Designing a minibinder for a Myxococcota DUSAM domain-containing protein

Target sequence: MQTDRYDWLLVQLDEVGEAVSKIAAALLDVEVDQEQLLPLDQQTDALLEEVFDHGRIALVDARTAAMILRPPSRIRAYAQLLAQKSRLLHELGRVQASHALAGRALALQLEAADLETDPEKVDHAAIEALLDRDPPLHLGARQQQLLDALDGSE

Starting binder: SEEEVRAVYEELQEAAENGDMTEEMEEIMRQLEEIMEAGDYGPKAMRKFARLRRDLRFLKEQQEAEKKREKRQQ

A model of the two together, with the target as the first chain:
């Protein structure tokens, strides 16, 4: 049972990684239009629901979501997919939704870093990319505290 | 990258020359100096830089908003 669940997790995380890569590749393509992105957005939504129960997870705060989604690798995968969906939403003209989703991705990456016992698994590059978003993402008091803790670790 | 860190540092030097420097911007400048002196541009240092760069953008937006309010007061 434990081995079967671990294998199933790895298969799901591989599917998420493939989707993240597909979105990234599509967004690098020159002159992509909405008709080319809409099916990809729909596929992303299906995966978010299938793997992460996104419709229910989105209803709770980031800390609660992280506790449900454990282990940290699963939290990072969810945050990565949300970050890519935010980029899709931006290209589709849904700027406010894009911004909100990117903010949630940043919050979840910080929660995953807080729960992670192996400092080398912290995704500093993902956090950097989200901190570099324009306009800047909102950081609440907890997110600032988590960043402070991360700045002090090795 | 090291180039990005130096570019933001030079931007702060220009702000100082133009009289636009604040205490908060001085703190950002000091932290950028620490990154450059350490010479370590790995993932952790670059994430710290991203936070500093973000903070600077916020401070500049506040400066612009204050300038607009002052113009309306005439």
């Amino acid at each position: 049972m434990q081995t079967d669940r671990y294998d199933w997790l790895l298969v799901q995380l591989d599917e998420v990684g493939e989707a993240v890569s597909k979105i990234a590749a599509a967004l690098l393509d020159v002159e992509v239009d909405q008709e080319q992105l809409l099916p990809l957005d729909q596929q992303t939504d299906a995966l978010l629901e299938e793997v992460f129960d996104h419709g229910r997870i989105a209803l709770v705060d980031a800390r609660t979501a992280a506790m449900i989604l454990r282990p940290p690798s699963r939290i990072r995968a969810y945050a990565q997919l949300l970050a890519q969906k935010s980029r899709l939403l931006h290209e589709l003209g849904r700027v406010q939704a894009s911004h909100a989703l990117a903010g949630r991705a940043l919050a979840l990456q910080l929660e995953a870093a807080d729960l992670e016992t192996d400092p080398e698994k912290v995704d500093h590059a993902a956090i950097e990319a989200l901190l570099d978003r324009d306009p800047p993402l909102h950081l609440g008091a907890r997110q600032q505290q988590l960043l402070d803790a991360l700045d002090g670790s090795e | 990258s090291e180039e990005e860190v130096r570019a933001v540092y030079e931007e702060l030097q220009e702000a100082a020359e133009n009289g636009d420097m604040t205490e908060e911007m001085e703190e950002i400048m000091r932290q950028l100096e620490e990154i450059m002196e350490a010479g370590d541009y790995g993932p952790k240092a670059m994430r710290k830089f991203a936070r500093l760069r973000r903070d600077l953008r916020f401070l500049k937006e506040q400066q612009e908003a204050e300038k607009k309010r002052e113009k309306r007061q005439q």

Every structure and outcome here is a computed prediction, with nothing measured in a lab.

1. Problem: Is this binder improved by Ala50Ser? Solution: It appears not; predicted binding worsens sharply. Ala50, in the binder's third helix, rests against the target's Glu128 and Leu131, whereas the serine variant has no reliable pose. A hydroxyl may be costly to bury beside leucine. The starting design remains the parent.

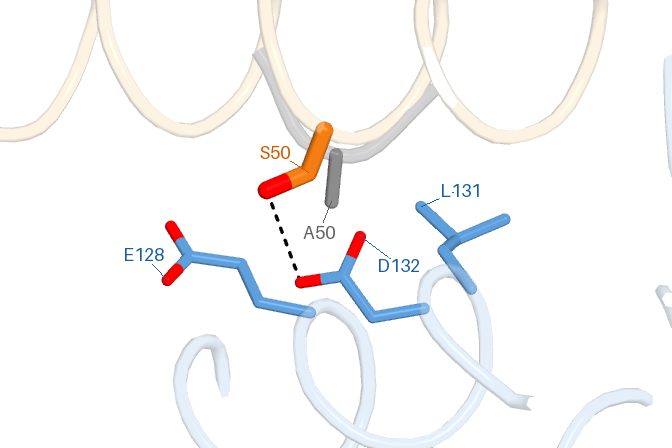
Ala50Ser near Glu128, Leu131 and Asp132, with the old side chain gray, the new one orange and target residues blue. Dashes in these pictures mark polar contacts in a single prediction; the discussion ignores those that don't recur across predictions.

2. Problem: Would the Arg54Asn variant be preferred over the parent? Solution: Yes, it is predicted to bind far better. Asparagine keeps arginine's hydrogen bond to the target's Leu137 backbone and packs against Leu131 instead of Leu139. The binder's Arg51 gains a hydrogen bond to the target's Gln144 backbone, and its Phe58 meets Leu137 and His138. The shorter side chain may let the third helix settle closer. This variant becomes the parent.

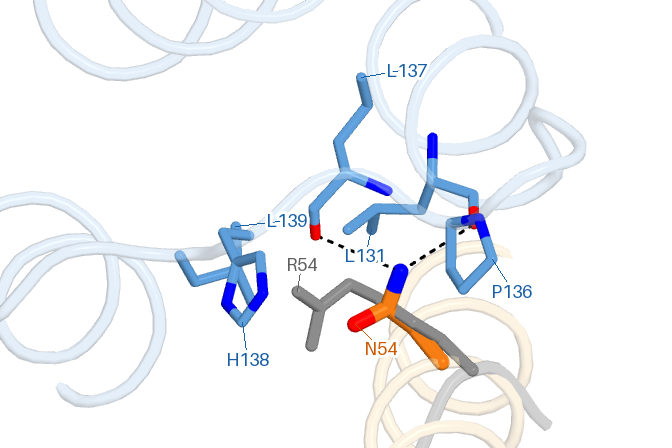
Arg54Asn with the target's Leu131 and Pro136 through Leu139.

3. Problem: Is the Arg47Met, Lys48Leu variant worth pursuing? Solution: No, it is predicted to bind worse. Arg47 hydrogen-bonds to the target's His124, packs against it and Ile127, Glu128 and Leu150, and forms a salt bridge with Asp151, which the binder's Lys48 also touches. The variant adopts another pose, with Met47 against the target's Asp132, Arg133 and Asp134, and Leu48 making no lasting contact. Losing both positive charges near Asp151 may unseat the helix.

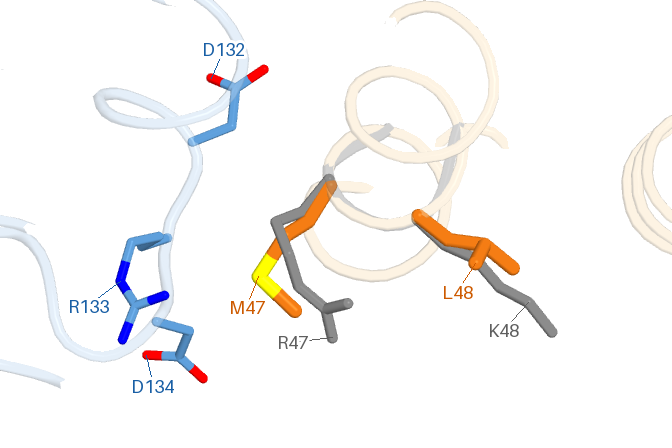
Arg47Met and Lys48Leu by the target's Asp132, Arg133 and Asp134, with the old binder overlaid on the new pose.

4. Problem: Do Pro43His, Arg47Tyr and Lys48Arg make the binder bind better? Solution: No, predicted binding falls steeply, and no dependable pose emerges. In the parent, Pro43 only grazes the target's His124. Arginine preserves the charge at binder position 48, but tyrosine cannot replace Arg47's salt bridge to the target's Asp151. That is a plausible cause, though these substitutions are not separated.

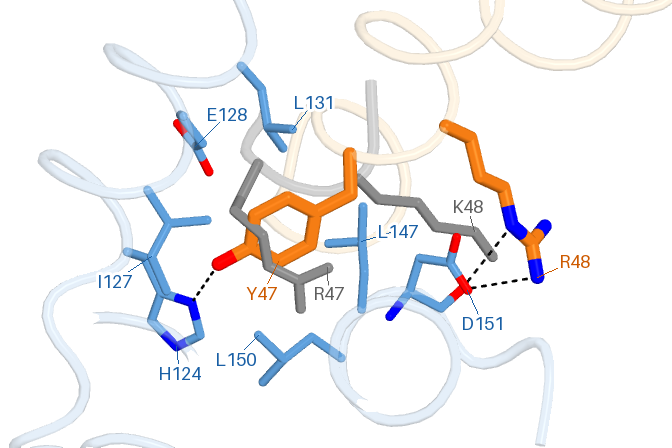
Arg47Tyr and Lys48Arg with target residues including His124, Leu150 and Asp151.

5. Problem: What is the expected outcome of Pro43Ser with Lys44Tyr? Solution: Probably much weaker binding. The parent's Lys44 lies against the target's His124 and Glu154, with Pro43 just brushing His124, while the variant cannot be placed with confidence. Losing a positive charge near glutamate could matter, as could loosening the backbone that proline constrains.

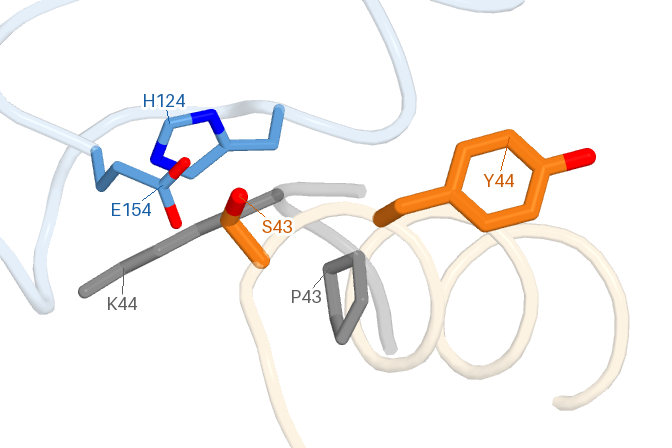
Lys44Tyr and Pro43Ser near the target's His124 and Glu154.

6. Problem: Is this binder improved by Ala50Ser, Arg57Asn and Phe58Trp? Solution: It appears not; modelled binding worsens greatly. Ser50 keeps the target's Leu131 and hydrogen-bonds to Asp132, but leaves Glu128. Asn57 stays on the target's Pro136 without arginine's hydrogen bond to the Arg133 backbone, and Trp58 keeps Pro136 and His138 but loses Leu137. The binder's Glu61 also comes close to the target's Asp134, a like charge. The new hydrogen bond seemingly cannot offset these changes.

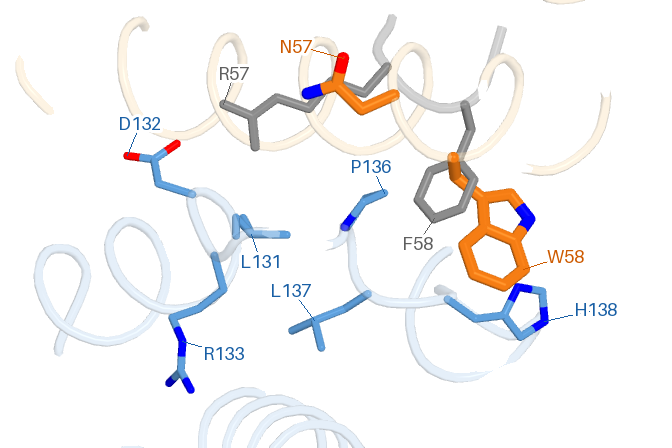
Phe58Trp and Arg57Asn with target residues including Arg133, Pro136, Leu137 and His138.

7. Problem: Would the Arg47Gln, Asn54Arg, Phe58Lys variant be preferred over the parent? Solution: No, the parent is predicted to bind far better, and the variant finds no convincing pose. Glutamine lacks the charge to pair with the target's Asp151, Arg54 undoes the gain of round 2, and lysine replaces a ring lying on the target's Pro136, Leu137 and His138. Any of these could contribute.

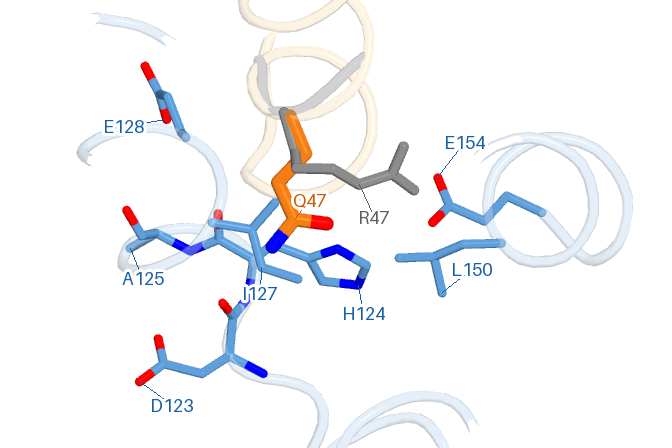
Arg47Gln near the target's His124, Ile127, Glu128 and Leu150, with the variant overlaid on the parent's pose.

8. Problem: Is the Arg47Phe, Arg57Lys variant worth pursuing? Solution: No, it is expected to bind much worse, and its placement is uncertain. Phenylalanine is hydrophobic enough for the target's Ile127 and Leu150, but offers neither Arg47's hydrogen bond nor its salt bridge. Lysine keeps the charge at binder position 57, yet may not reproduce arginine's bond to the target's Arg133 backbone.

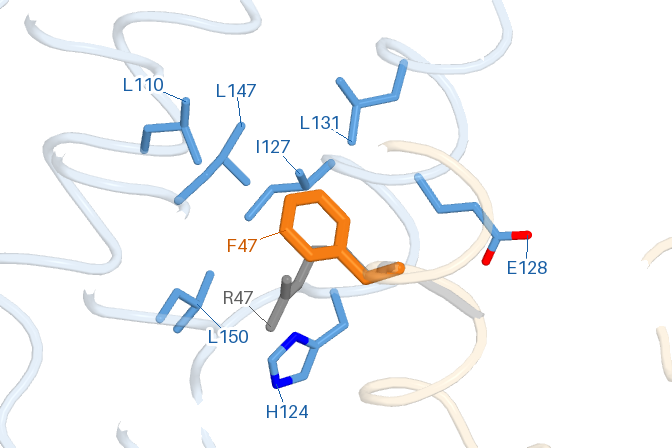
Arg47Phe near the target's His124, Ile127 and Leu150, with the variant overlaid on the parent's pose.

9. Problem: Does Arg47Met alone make the binder bind better? Solution: No, computed binding is far worse. Methionine still packs against the target's His124, Ile127 and Leu150, but the His124 hydrogen bond, Asp151 salt bridge and Glu128 contact disappear. The binder's Lys44 and Lys48 also let go of His124 and Asp151, respectively. This suggests that packing is insufficient here, and that arginine's charged tip secures this end of the helix.

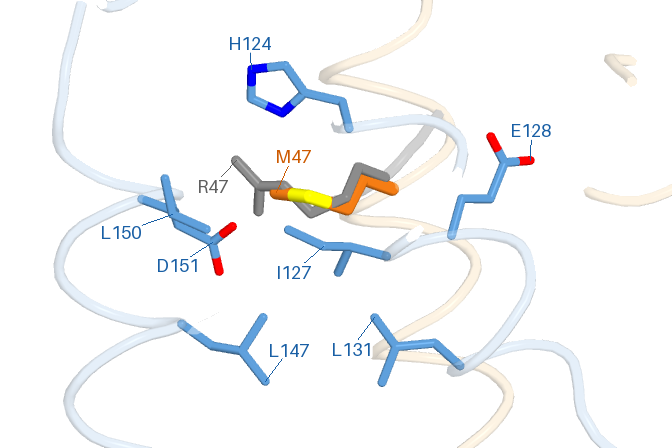
Arg47Met with target residues including His124, Ile127, Leu150 and Asp151.

10. Problem: What is the expected outcome of Arg47His? Solution: Probably greatly diminished binding, with no trustworthy pose. Histidine can form hydrogen bonds, but it is shorter than arginine and mostly neutral. It likely cannot span the target's His124 and Asp151 as arginine does.

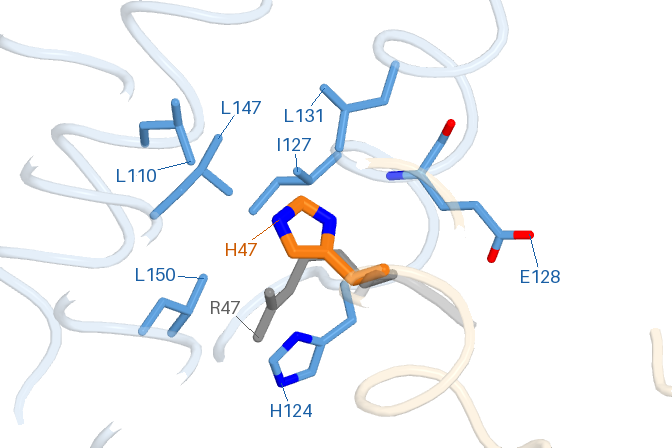
Arg47His near the target's His124, Ile127 and Leu150, with the variant overlaid on the parent's pose.

11. Problem: Is this binder improved by Ala50Val, Asn54Phe and Phe58Gln? Solution: It appears not; predicted binding drops sharply, and the pose is unresolved. Valine and phenylalanine add bulk where the binder's Ala50 and Asn54 meet the target's Leu131, so crowding is possible. Phenylalanine also lacks asparagine's hydrogen-bonding amide, while glutamine removes the ring covering the target's Pro136 to His138. Their separate effects are unknown.

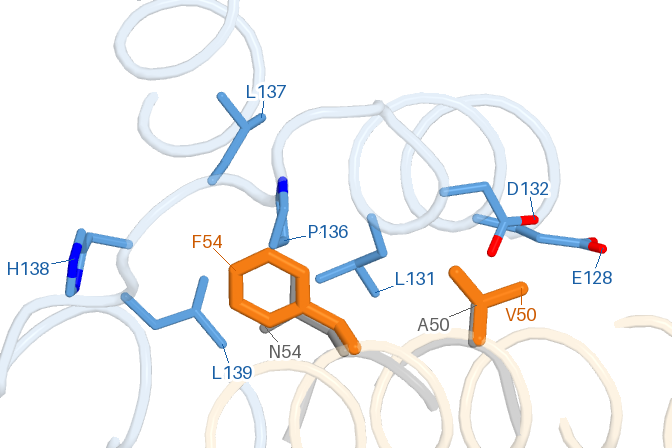
Ala50Val and Asn54Phe near the target's Glu128, Leu131 and Leu137, with the variant overlaid on the parent's pose.

12. Problem: Would the Pro43Gly, Arg57Glu, Glu61Gln variant be preferred over the parent? Solution: No, the parent binds far better in the prediction, which yields no firm pose for the variant. The binder's Pro43 and Glu61 make little contact, whereas Arg57 touches the target's Arg133 backbone and Pro136. Glutamate there might be repelled by Asp132 and Asp134 in that stretch of the target, and glycine might loosen the helix.

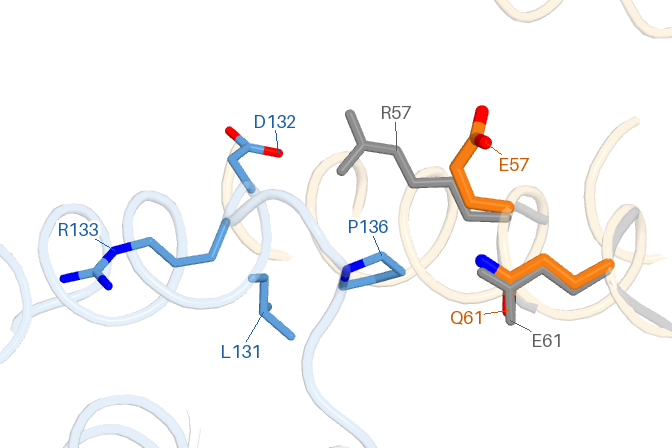
Arg57Glu and Glu61Gln near the target's Asp132, Arg133 and Pro136, with the variant overlaid on the parent's pose.

13. Problem: Is the Lys44Arg variant worth pursuing? Solution: No, it is predicted to bind much worse and has no reliable pose. Lys44 packs against the target's His124 and Glu154. Arginine keeps its charge, so the broader tip may fit poorly, but the contacts do not explain so large a loss.

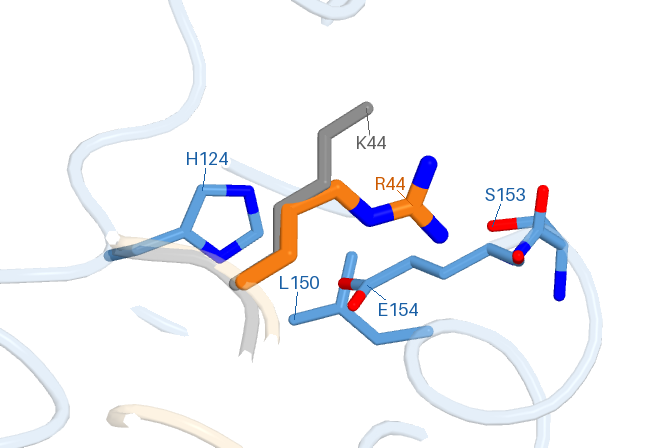
Lys44Arg near the target's His124, Ser153 and Glu154, with the variant overlaid on the parent's pose.

14. Problem: Do Gln13Arg and Phe58Val make the binder bind better? Solution: Yes, predicted binding goes up. Position 13, in the binder's first helix, has no lasting target contact before or after. Val58 keeps the target's Pro136 and His138 but gives up Leu137. The binder's Asn54 and Glu61 now reach Pro136, and Glu61 hydrogen-bonds to His138, although Arg47 leaves Glu128. A smaller side chain may let this target loop approach, but neither substitution is tested alone. Both pass into the new parent.

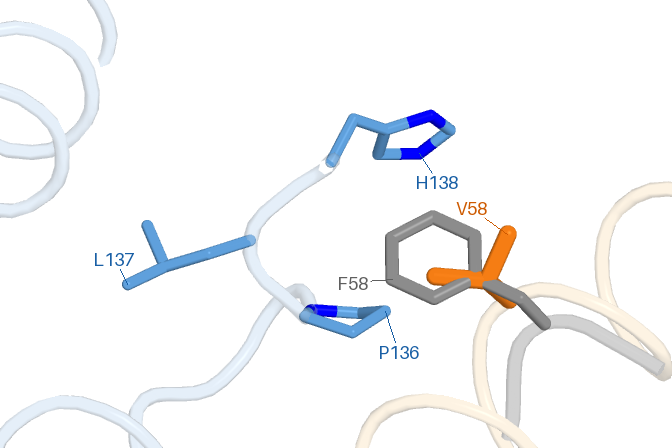
Phe58Val with the target's Pro136, Leu137 and His138.

15. Problem: What is the expected outcome of Arg57Met? Solution: Probably far weaker binding, without a dependable pose. In this parent, Arg57 simply packs against the target's Pro136, which methionine should also manage. Its charge may help near the acidic loop, but the contacts leave the loss unexplained.

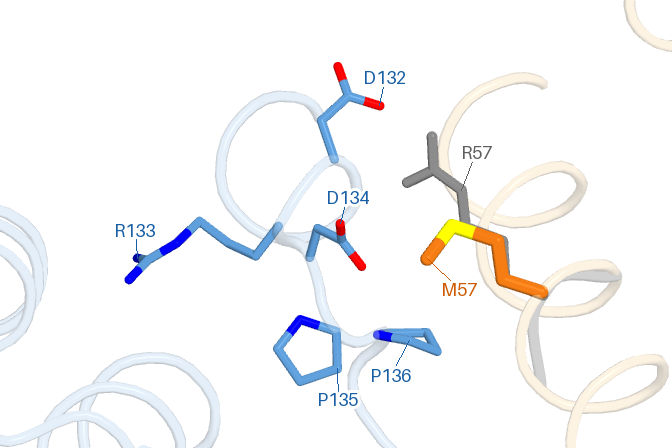
Arg57Met beside the target's Asp132 through Pro136, with the variant overlaid on the parent's pose.

16. Problem: Is this binder improved by Glu14Ala, Arg57Met and Gln73Gly? Solution: It appears so; predicted binding improves. Met57 packs against the target's Pro136 as arginine does, and the binder's Arg53 newly contacts Asp132 and hydrogen-bonds to the backbones of Leu131 and Arg133. Positions 14, in the binder's first helix, and 73, near its end, make no steady target contact in either design. Since Arg57Met alone fares badly, one or both of these substitutions evidently matter, though the contacts do not show how. All three are carried forward.

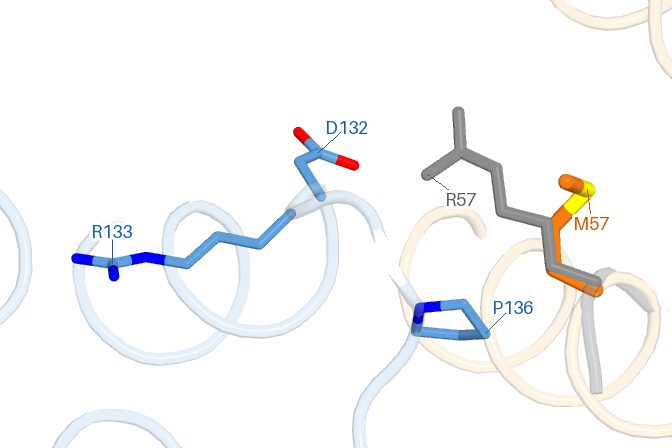
Arg57Met with the target's Asp132, Arg133 and Pro136.

17. Problem: Would the Met29Lys, Pro43Ile variant be preferred over the parent? Solution: No, the parent is expected to bind far better, and the variant has no convincing pose. Pro43 now packs against the target's His124, and isoleucine may disturb that fit. Met29, in the binder's second helix, has no lasting target contact, though a charge there could upset the fold.

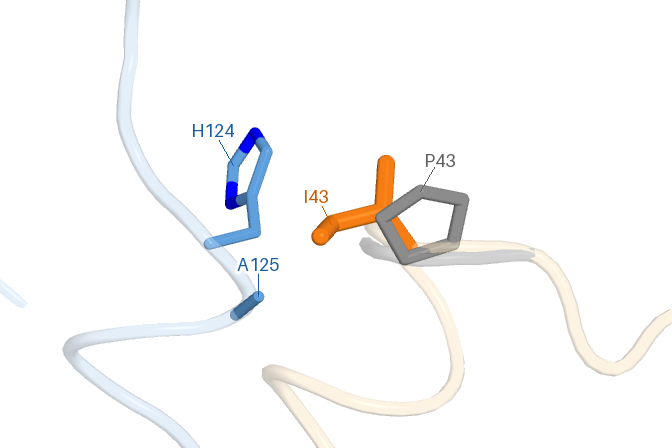
Pro43Ile near the target's His124 and Ala125, with the variant overlaid on the parent's pose.

The best design comes from round 16 and carries Gln13Arg, Glu14Ala, Arg54Asn, Arg57Met, Phe58Val and Gln73Gly. It is confidently modelled and predicted to bind far better than the starting binder.

Final binder: SEEEVRAVYEELRAAAENGDMTEEMEEIMRQLEEIMEAGDYGPKAMRKFARLRNDLMVLKEQQEAEKKREKRGQ

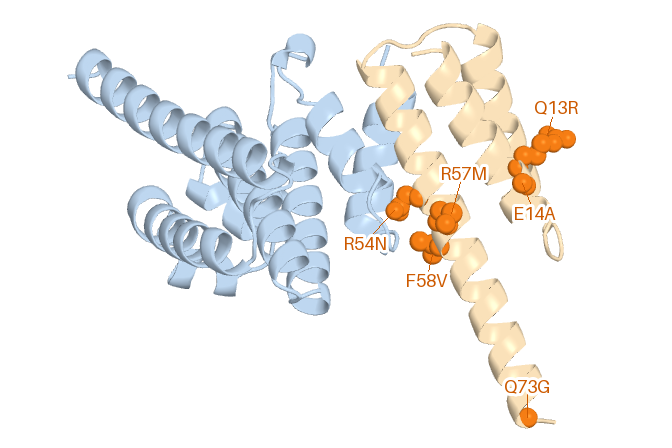
The final complex, with the target pale blue, the binder pale orange and side chains that differ from the start as orange spheres.

The predictions favor a third helix that offers positive charges to the target's acidic residues. The binder's Arg47 joins the target's His124, Ile127, Leu150 and Asp151, and every variant replacing it fares worse. Arg51, never varied, forms salt bridges with the target's Asp148 and Asp151, and Arg53, also never varied, with Asp132 and Asp134. The binder's Lys44 and Lys48 support this arrangement, and even arginine is a poor replacement at 44. Keeping Pro43 is favored too, although it is only ever changed alongside other residues.

Along the target's Glu128 to His138, the predictions mostly favor compact binder side chains: alanine at 50, asparagine at 54 to hydrogen-bond with the Leu137 backbone, and valine at 58 (tested only with Gln13Arg), with Glu61 reaching His138. Methionine at 57 is favored only in the company of Glu14Ala and Gln73Gly. The predictions argue against uncharged residues at 47, serine at 50 and a return to arginine at 54, and, less certainly, against added bulk at 50 or 58 and a negative charge at 57.